Substitutions in an antibody Fv modelled against a Helicobacter DUF493 protein

Target, a DUF493 domain-containing protein from Helicobacter: MQTLEGKPQIDYPTQWEYRLIGSQREALLALIEEVIEHPSVIKDGQQSSGGKFVSVIVQTLVQDEAERDRIFMRFKQSSVVNLVL

Starting Fv: VH: QVQLQQSGSEMARPGASVKLPCKASGDTFTNYLIHWVKQRHGHGPEWIGNIDPKNGNTNYAEKFKNKVTLTVDRSSRTVYMHLSRLTSEDSAVYYCTRQKKFKFGSYWGQGTSLTVSS VL: DILMTQTPLSLPVSLGDQASISCRSSQNIVSRYYISSLEWYLQRPGQSPKLLIYKKSRRASGVPDRFSGSGSGTDFTLKISRVEAEDLGIYYCFQNNPVINTFGGGTKLEIK

This is the structural model for those sequences.
């Protein structure tokens, strides 16, 4: 449920999902291993039309908002990631 | 100092059941997976399974699926390992551990020595 | 299930020697399904296992720098640059996976 402040109320720790989109699956997996702080589940996502991009989904525990956001920023700032969701 | 409190010794007869406690103190109880490890005298450790104290979800090694049940009592901050249909093969030290991030055994209980004899 | 195979089973050394212990996993610790942690433990007689290395190569707090871990895929190594008396005992590798966790069979580090 989203609050009137526009910030959802999340009860930590919780499972969180990141979708990473890039051109090389192995580079995405290497980045995930480097950044993730808990043993985690990996799933394949869909490829873009034309096949130039691949998607990798990581499901991981995050213990608080700071960890959640730090992981997002590390993914977003990496040169191997075109888009993180 | 001790974050995981276990009973020191337990005795049981073959065919009986036993319930081993692992009581957590200190940090927020629901933040960390609790694991159980069996070690028979003269043998290496074996992972039994784990429980997420927040939601009660469990995972078990195949060998222990039909022997062990893990439960949690959040109000007492205690995880229990239930062992059924005991045999002499169940005589061992049983450890609980608290996993922190990638560190499976960041903290270990002192272990419970279970003896199953007639 | 995941199988963790250690070699050698016994490693006799003199104090001050370099020691090397190998661990092979039946499955890659980074796979299309999981991100796992490869860990190393030392168990001294009468004690619970003590964490030395996690995530293949990171030393746990208080672990001397003479311990180092390396490897990738399925093959991993623990090295001790200069064995001291406190290092004697049984070493176990361990795969910390979100679903299934497995100890290796052990390598006993002992005096020649």
């Amino acid at each position: 449920m989203q609050t009137l402040e526009g910030k959802p109320q999340i009860d930590y720790p919780t499972q969180w999902e990141y979708r990473l989109i890039g051109s090389q699956r192995e580079a995405l997996l290497a980045l995930i291993e480097e950044v993730i702080e808990h043993p985690s589940v990996i799933k394949d996502g869909q490829q873009s039309s034309g096949g130039k991009f691949v998607s990798v989904i990581v499901q991981t525990l995050v213990q608080d908002e700071a960890e959640r956001d730090r992981i997002f920023m590390r993914f977003k700032q990496s040169s191997v990631v075109n888009l993180v969701l | 100092q001790v974050q995981l409190q276990q009973s020191g010794s337990e005795m049981a007869r073959p065919g009986a059941s036993v319930k081993l406690p692992c009581k957590a103190s200190g940090d927020t109880f629901t933040n960390y997976l609790i694991h159980w490890v069996k070690q028979r005298h003269g043998h290496g450790p074996e992972w039994i399974g784990n429980i997420d104290p927040k939601n009660g979800n469990t995972n078990y090694a195949e060998k222990f699926k039909n022997k062990v049940t893990l439960t949690v009592d959040r109000s007492s901050r205690t995880v229990y390992m239930h062992l059924s249909r005991l045999t002499s093969e169940d005589s061992a030290v049983y450890y609980c551990t608290r996993q922190k991030k990638f560190k499976f055994g960041s903290y270990w209980g002192q272990g419970t020595s279970l003896t199953v004899s007639s | 299930d995941i199988l963790m195979t250690q070699t050698p089973l016994s490693l006799p050394v003199s104090l001050g020697d370099q020691a090397s212990i190998s661990c092979r996993s039946s499955q890659n610790i980074v796979s299309r399904y999981y991100i796992s942690s490869l860990e190393w433990y030392l168990q001294r007689p009468g004690q619970s296992p003590k964490l030395l290395i996690y995530k293949k190569s990171r030393r746990a707090s208080g672990v001397p720098d003479r311990f180092s871990g390396s490897g990738s895929g399925t093959d991993f190594t623990l090295k001790i640059s200069r064995v001291e008396a406190e290092d004697l005992g049984i070493y176990y590798c361990f795969q910390n996976n979100p679903v299934i966790n497995t100890f290796g069979g052990g390598t006993k580090l002992e005096i020649k």

The site ran from a helix bearing Glu33, through the Ile36–Pro39 loop, into the Ser40–Asp44 strand, with Gln63 and Glu67 nearby. Binder residues carry H: (heavy) or L: (light) and are numbered sequentially along each chain; target residues have no prefix. Initially, CDR-L1 paired with the strand backbone and CDR-H3 lay against the loop. All structures and effects were computed, and none was confirmed experimentally.

(1) Model output for L:I35L + L:S37L showed improved binding, and this became the working design. L:Leu35 kept its backbone hydrogen bond with Ser40 and its Glu33 contact, trading Ile32 and Ile42 for Ile36. L:Leu37 packed against His38 and Pro39, where serine had made no stable contact. L:Lys55 gained a salt bridge to Glu37, although some heavy-chain contacts lapsed. Better nonpolar coverage of the loop may have contributed.

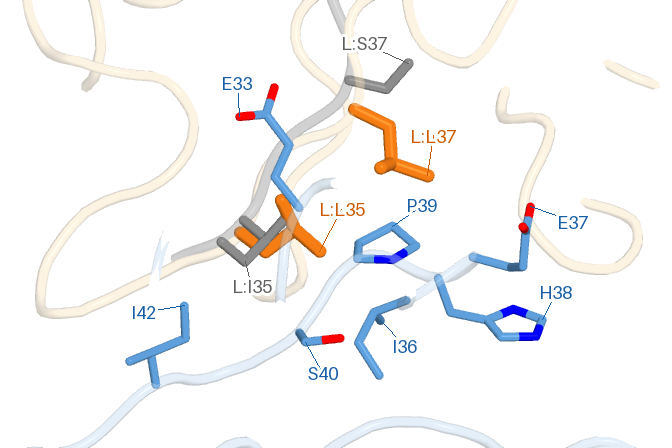
L:I35L + L:S37L near Ile36, His38, Pro39 and Ser40, with old side chains gray, new ones orange and target residues blue. The close-ups each come from a single predicted structure, whose polar contacts are dashed; the text goes by what most predictions agree on, which may be fewer bonds.

(2) Per the model, binding after H:F102D + L:S31R moved sharply downward. In CDR-H3, H:Phe102 had rested on Glu37 and His38; aspartate lost that packing and put a negative charge near Glu37, a likely repulsion. L:Arg31, like the serine, only grazed the target.

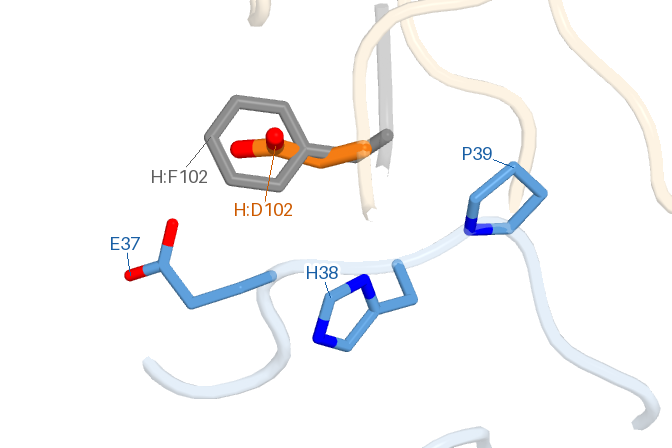
H:F102D beside Glu37, His38 and Pro39.

(3) For predicted binding, L:Y33D + L:L37K was harmful. L:Asp33 retained the backbone hydrogen bond with Ile42. L:Lys37 kept leucine's contacts, reached Glu37 and bonded to the Ile36 backbone, while L:Lys55 lost its own bond there. These contacts did not clearly explain the decline.

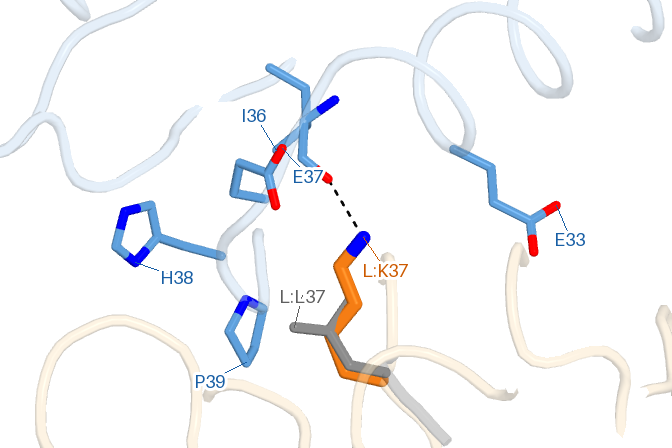
L:L37K beside Ile36, Glu37, His38 and Pro39.

(4) Modelled affinity after L:R32F + L:Y33S + L:K55F + L:K56L stood far below that of the working design. The candidate could not be placed reliably. It lacked the charges that had paired L:Arg32 with Asp44 and, in CDR-L2, L:Lys55 with Glu37 and L:Lys56 with Glu33, plausibly a heavy cost on this acidic surface.

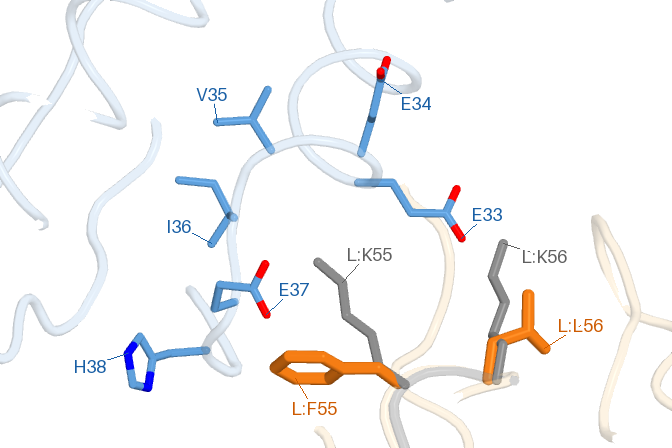
L:K55F + L:K56L, laid onto the earlier pose, near Glu33, Ile36 and Glu37.

(5) Applied to this binder, H:F102H + L:V30K + L:Y33E + L:L35S was predicted to be strongly detrimental. No dependable pose emerged. L:Val30 had packed against Leu29 and Glu33, L:Leu35 against Glu33 and Ile36, and H:Phe102 against the loop, so the polar replacements may have removed too much nonpolar contact at once.

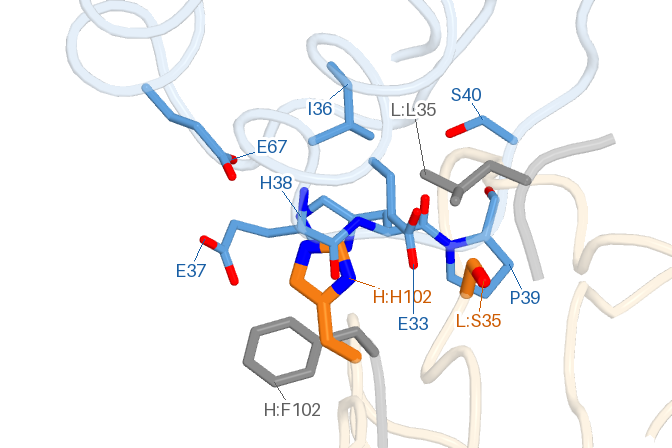
L:L35S + H:F102H, laid onto the earlier pose, near Glu33, Ile36, Glu37 and His38.

(6) Model output for H:N31D + H:K101Y + H:F102K + L:N96R indicated improved binding, and the set was carried forward. H:Lys101 had packed only against Gln63; tyrosine added packing and a hydrogen bond with Glu67, plus a backbone hydrogen bond to His38. H:Lys102 lost His38 but stayed against Glu37, suiting its charge. L:Arg96 kept the Pro39 contact, and H:Asp31 made no stable one. No single substitution could be credited.

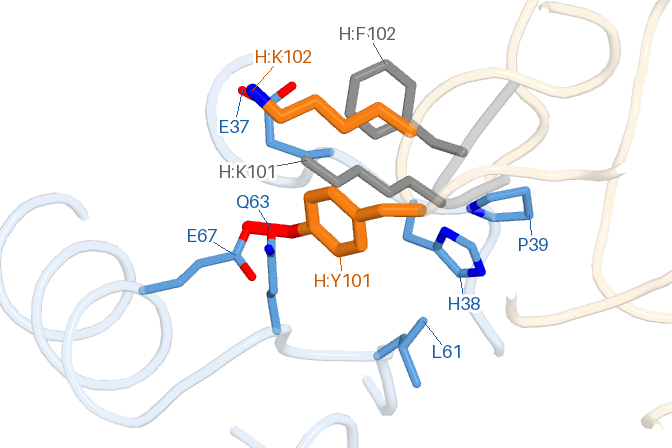
H:K101Y + H:F102K near Glu37, His38, Gln63 and Glu67.

(7) Per the model, binding after H:Y101N + L:K56D fell steeply. H:Asn101 hydrogen-bonded to Gln63 but gave up His38 and Glu67. L:Asp56 turned the salt bridge with Glu33 into a pairing of like charges, and neighbouring L:Lys55 lost its bridge to Glu37.

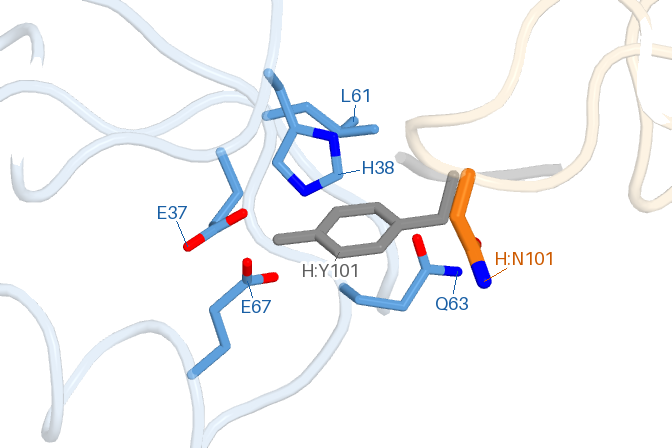
H:Y101N near His38, Gln63 and Glu67.

(8) For predicted binding, H:Y101N + L:Y33R was essentially inconsequential, and the working design was retained. H:Asn101 behaved as before, and L:Arg33 preserved the backbone bond with Ile42, while L:Arg32 came near the like-charged Arg25. Unless L:Arg33 was compensating, the tyrosine at H:101 was replaceable, and the previous drop probably arose mainly from L:K56D.

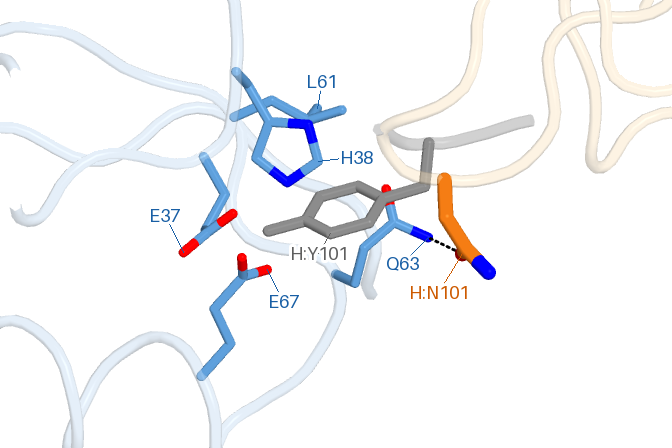
H:Y101N with Glu37, His38, Leu61, Gln63 and Glu67.

(9) Computed affinity after H:Y32W + H:Y101M + L:L35I + L:K55W stood far below that of the working design. The pose was unresolved. H:Tyr32 had made no stable contact, H:101 had tolerated a change, and isoleucine had occupied L:35 originally. Suspicion therefore fell on L:Trp55, which could not reproduce lysine's salt bridge to Glu37 or its bonds to both the Glu34 and Ile36 backbones.

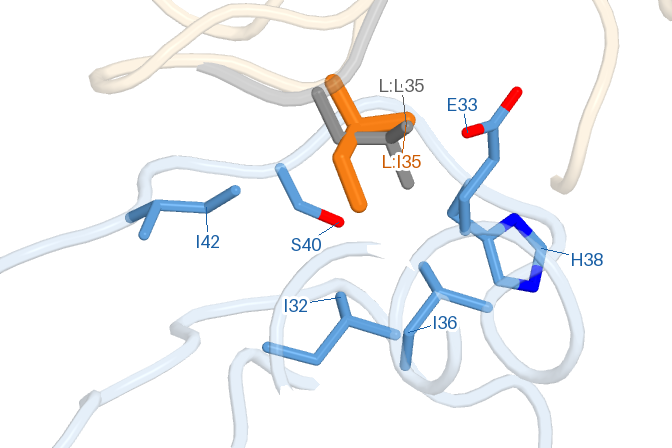
L:L35I near Ile32, Glu33, Ile36, Ser40 and Ile42.

(10) H:Y32R + L:Y34E + L:R58V + L:R96L was predicted to be strongly detrimental. L:Tyr34 had packed against Val41, whereas glutamate only brushed the strand. L:Val58 forfeited arginine's salt bridge to Glu37. L:Leu96 still met Pro39 and H:Arg32 scarcely reached Pro13, leaving the lost packing and charge as likelier causes.

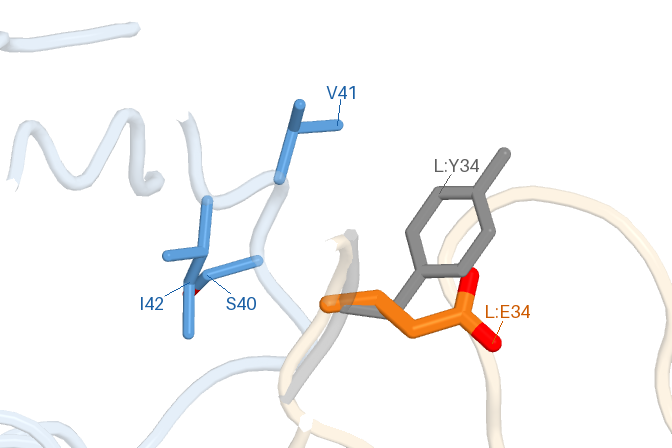
L:Y34E beside Ser40, Val41 and Ile42.

(11) Model output for L:L37W + L:R58Y showed severely impaired binding. L:Trp37 kept His38 and Pro39 and added Glu37, but L:Tyr58 lost the salt bridge to Glu37, and H:Tyr101 no longer packed against Glu67. The extra aromatic bulk apparently could not replace the charge pair, and may itself have been unfavorable.

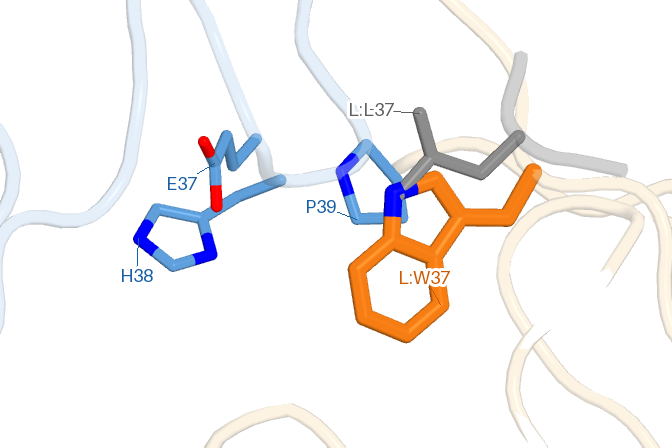
L:L37W against Glu37, His38 and Pro39.

(12) Per the model, binding after H:Y32D + H:Y101W + L:Y33G + L:L35F moved downward. H:Trp101 retained only Gln63, and H:Asp32 stayed clear of the target. L:Phe35 extended its packing to Ser40 and Ile42. Even glycine at L:33 kept the Ile42 backbone bond, though it may have loosened CDR-L1. The cause remained unclear.

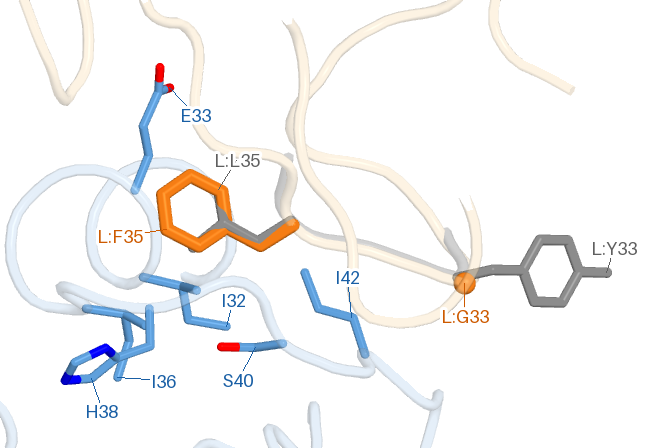
L:L35F + L:Y33G near Glu33, Ile36, Ser40 and Ile42.

(13) For predicted binding, H:Y32H + L:L35E was very harmful. The model found no reliable arrangement. Since H:Tyr32 had lacked stable contacts, the likelier cause was a carboxylate placed where L:Leu35 had packed against Ile36 and the acidic Glu33.

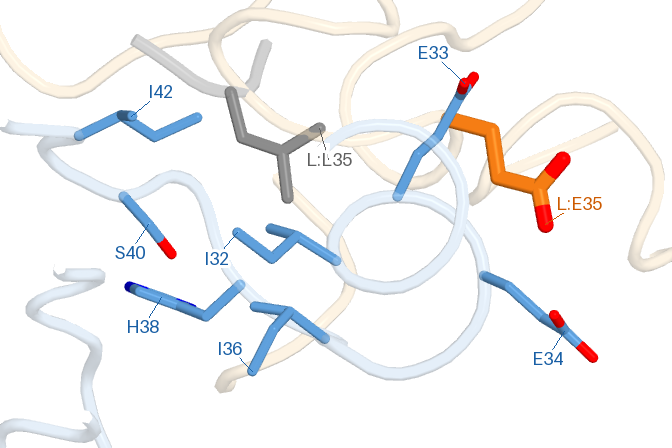
L:L35E, laid onto the earlier pose, near Glu33, Ile36 and Ser40.

(14) Modelled affinity after H:Y32V + L:I29V + L:R32D + L:L35Y stood below that of the working design. L:Asp32 bridged to Arg25, replacing arginine's bridge to Asp44. L:Tyr35 added Ile32 packing and a hydrogen bond to the Glu33 backbone, while H:Tyr101 lost its bond to His38. Neither valine engaged appreciably. As with phenylalanine, broader contact at L:35 came without a net gain.

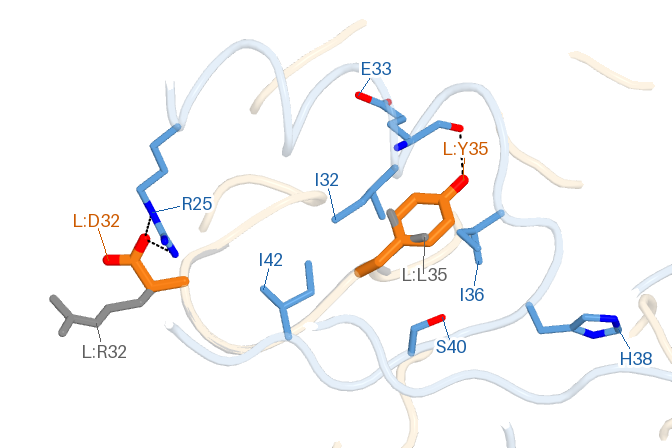
L:L35Y + L:R32D near Arg25, Ile32, Glu33 and Ile36.

(15) H:K100E + L:I29L was predicted to be beneficial and became the working design. H:Glu100 only grazed His38, where lysine had made no stable contact, and L:Leu29 lost a marginal contact with Glu33. However, adjacent H:Tyr101 gained packing against Val62 and a hydrogen bond to the Leu61 backbone, suggesting an indirect effect on how CDR-H3 was seated.

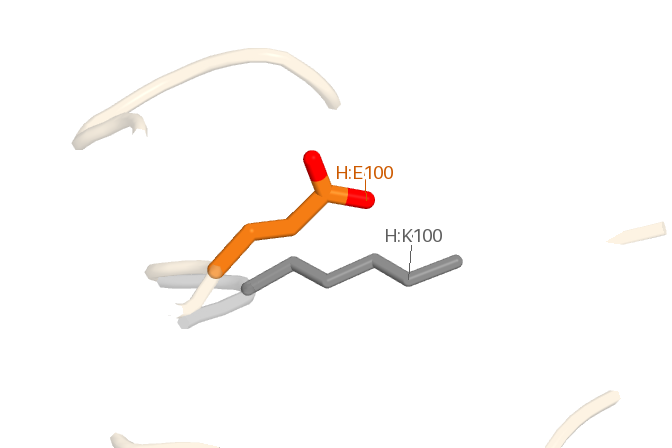
H:K100E, with no target residue close enough to be drawn.

(16) Model output for L:R32Y + L:P98R indicated greatly impaired binding. L:Tyr32 packed against Arg25 in place of the Asp44 salt bridge. In CDR-L3, L:Arg98 still contacted Pro39, Ser40 and Val41, but L:Tyr34 lost Val41 and H:Tyr101 lost Val62. A long, charged side chain may have fitted this patch less well than compact proline.

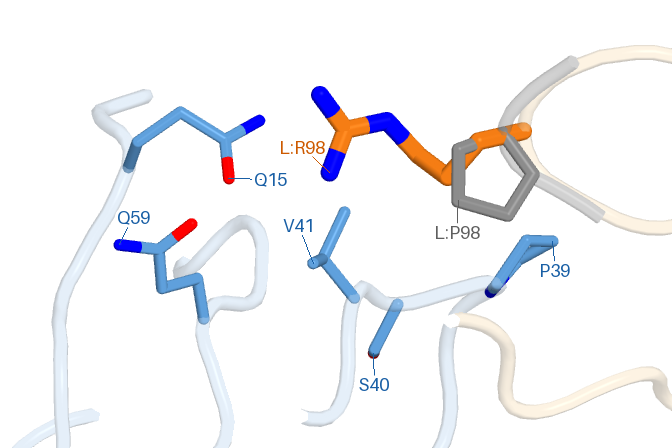
L:P98R beside Pro39, Ser40 and Val41.

(17) Per the model, binding after H:E100L + L:R58S moved downward. L:Ser58 lost the salt bridge to Glu37, H:Leu100 made no stable contact, and H:Tyr101 lost its Glu37 packing and Leu61 bond. Every replacement of L:Arg58 had thus accompanied a predicted decline, although none was tested alone.

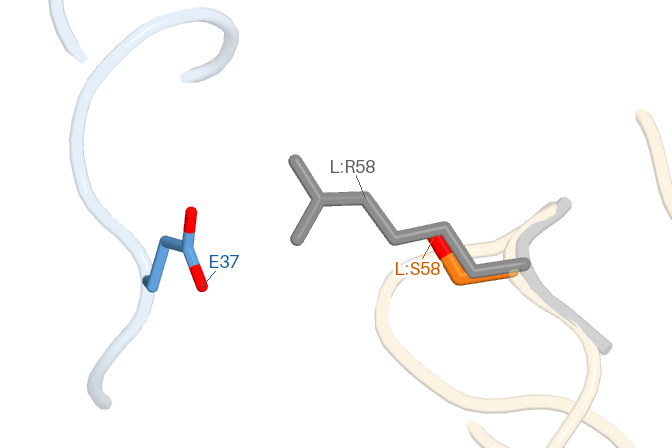
L:R58S near Glu37.

Candidate 15 was the best overall, carrying H:N31D + H:K100E + H:K101Y + H:F102K + L:I29L + L:I35L + L:S37L + L:N96R. Its interface was modelled confidently, and its predicted binding far exceeded that of the starting Fv.

Final Fv: VH: QVQLQQSGSEMARPGASVKLPCKASGDTFTDYLIHWVKQRHGHGPEWIGNIDPKNGNTNYAEKFKNKVTLTVDRSSRTVYMHLSRLTSEDSAVYYCTRQEYKKFGSYWGQGTSLTVSS VL: DILMTQTPLSLPVSLGDQASISCRSSQNLVSRYYLSLLEWYLQRPGQSPKLLIYKKSRRASGVPDRFSGSGSGTDFTLKISRVEAEDLGIYYCFQRNPVINTFGGGTKLEIK

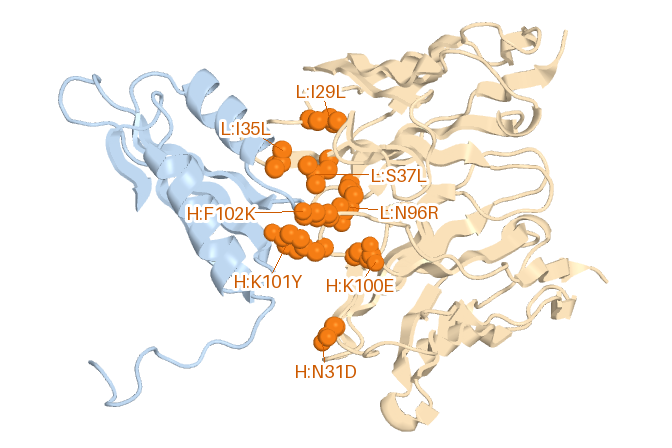
The final complex, with the target pale blue, the binder pale orange and side chains that differ from the start as orange spheres.

Overall, the predictions favored positive residues facing the target's acids: L:Lys55 and L:Arg58 at Glu37, L:Lys56 at Glu33 and L:Arg32 at Asp44, with H:Lys102 also against Glu37. They favored leucine at L:35 and L:37 over Ile36, His38 and Pro39, with L:Val30 on Leu29, L:Tyr34 on Val41 and L:Pro98 on Pro39–Val41. Backbone bonds from L:33 and L:35 to Ile42 and Ser40 persisted through varied side chains. H:Tyr101, beside H:Glu100, spanned His38, Leu61–Gln63 and Glu67, although asparagine was tolerated there in one candidate. With the caveat that substitutions always came in groups, the predictions argued against acids at H:102, L:35 or L:56, removal of the CDR-L2 positive charges, charged residues at L:34, L:37 or L:98, and aromatic bulk at L:35 or L:37.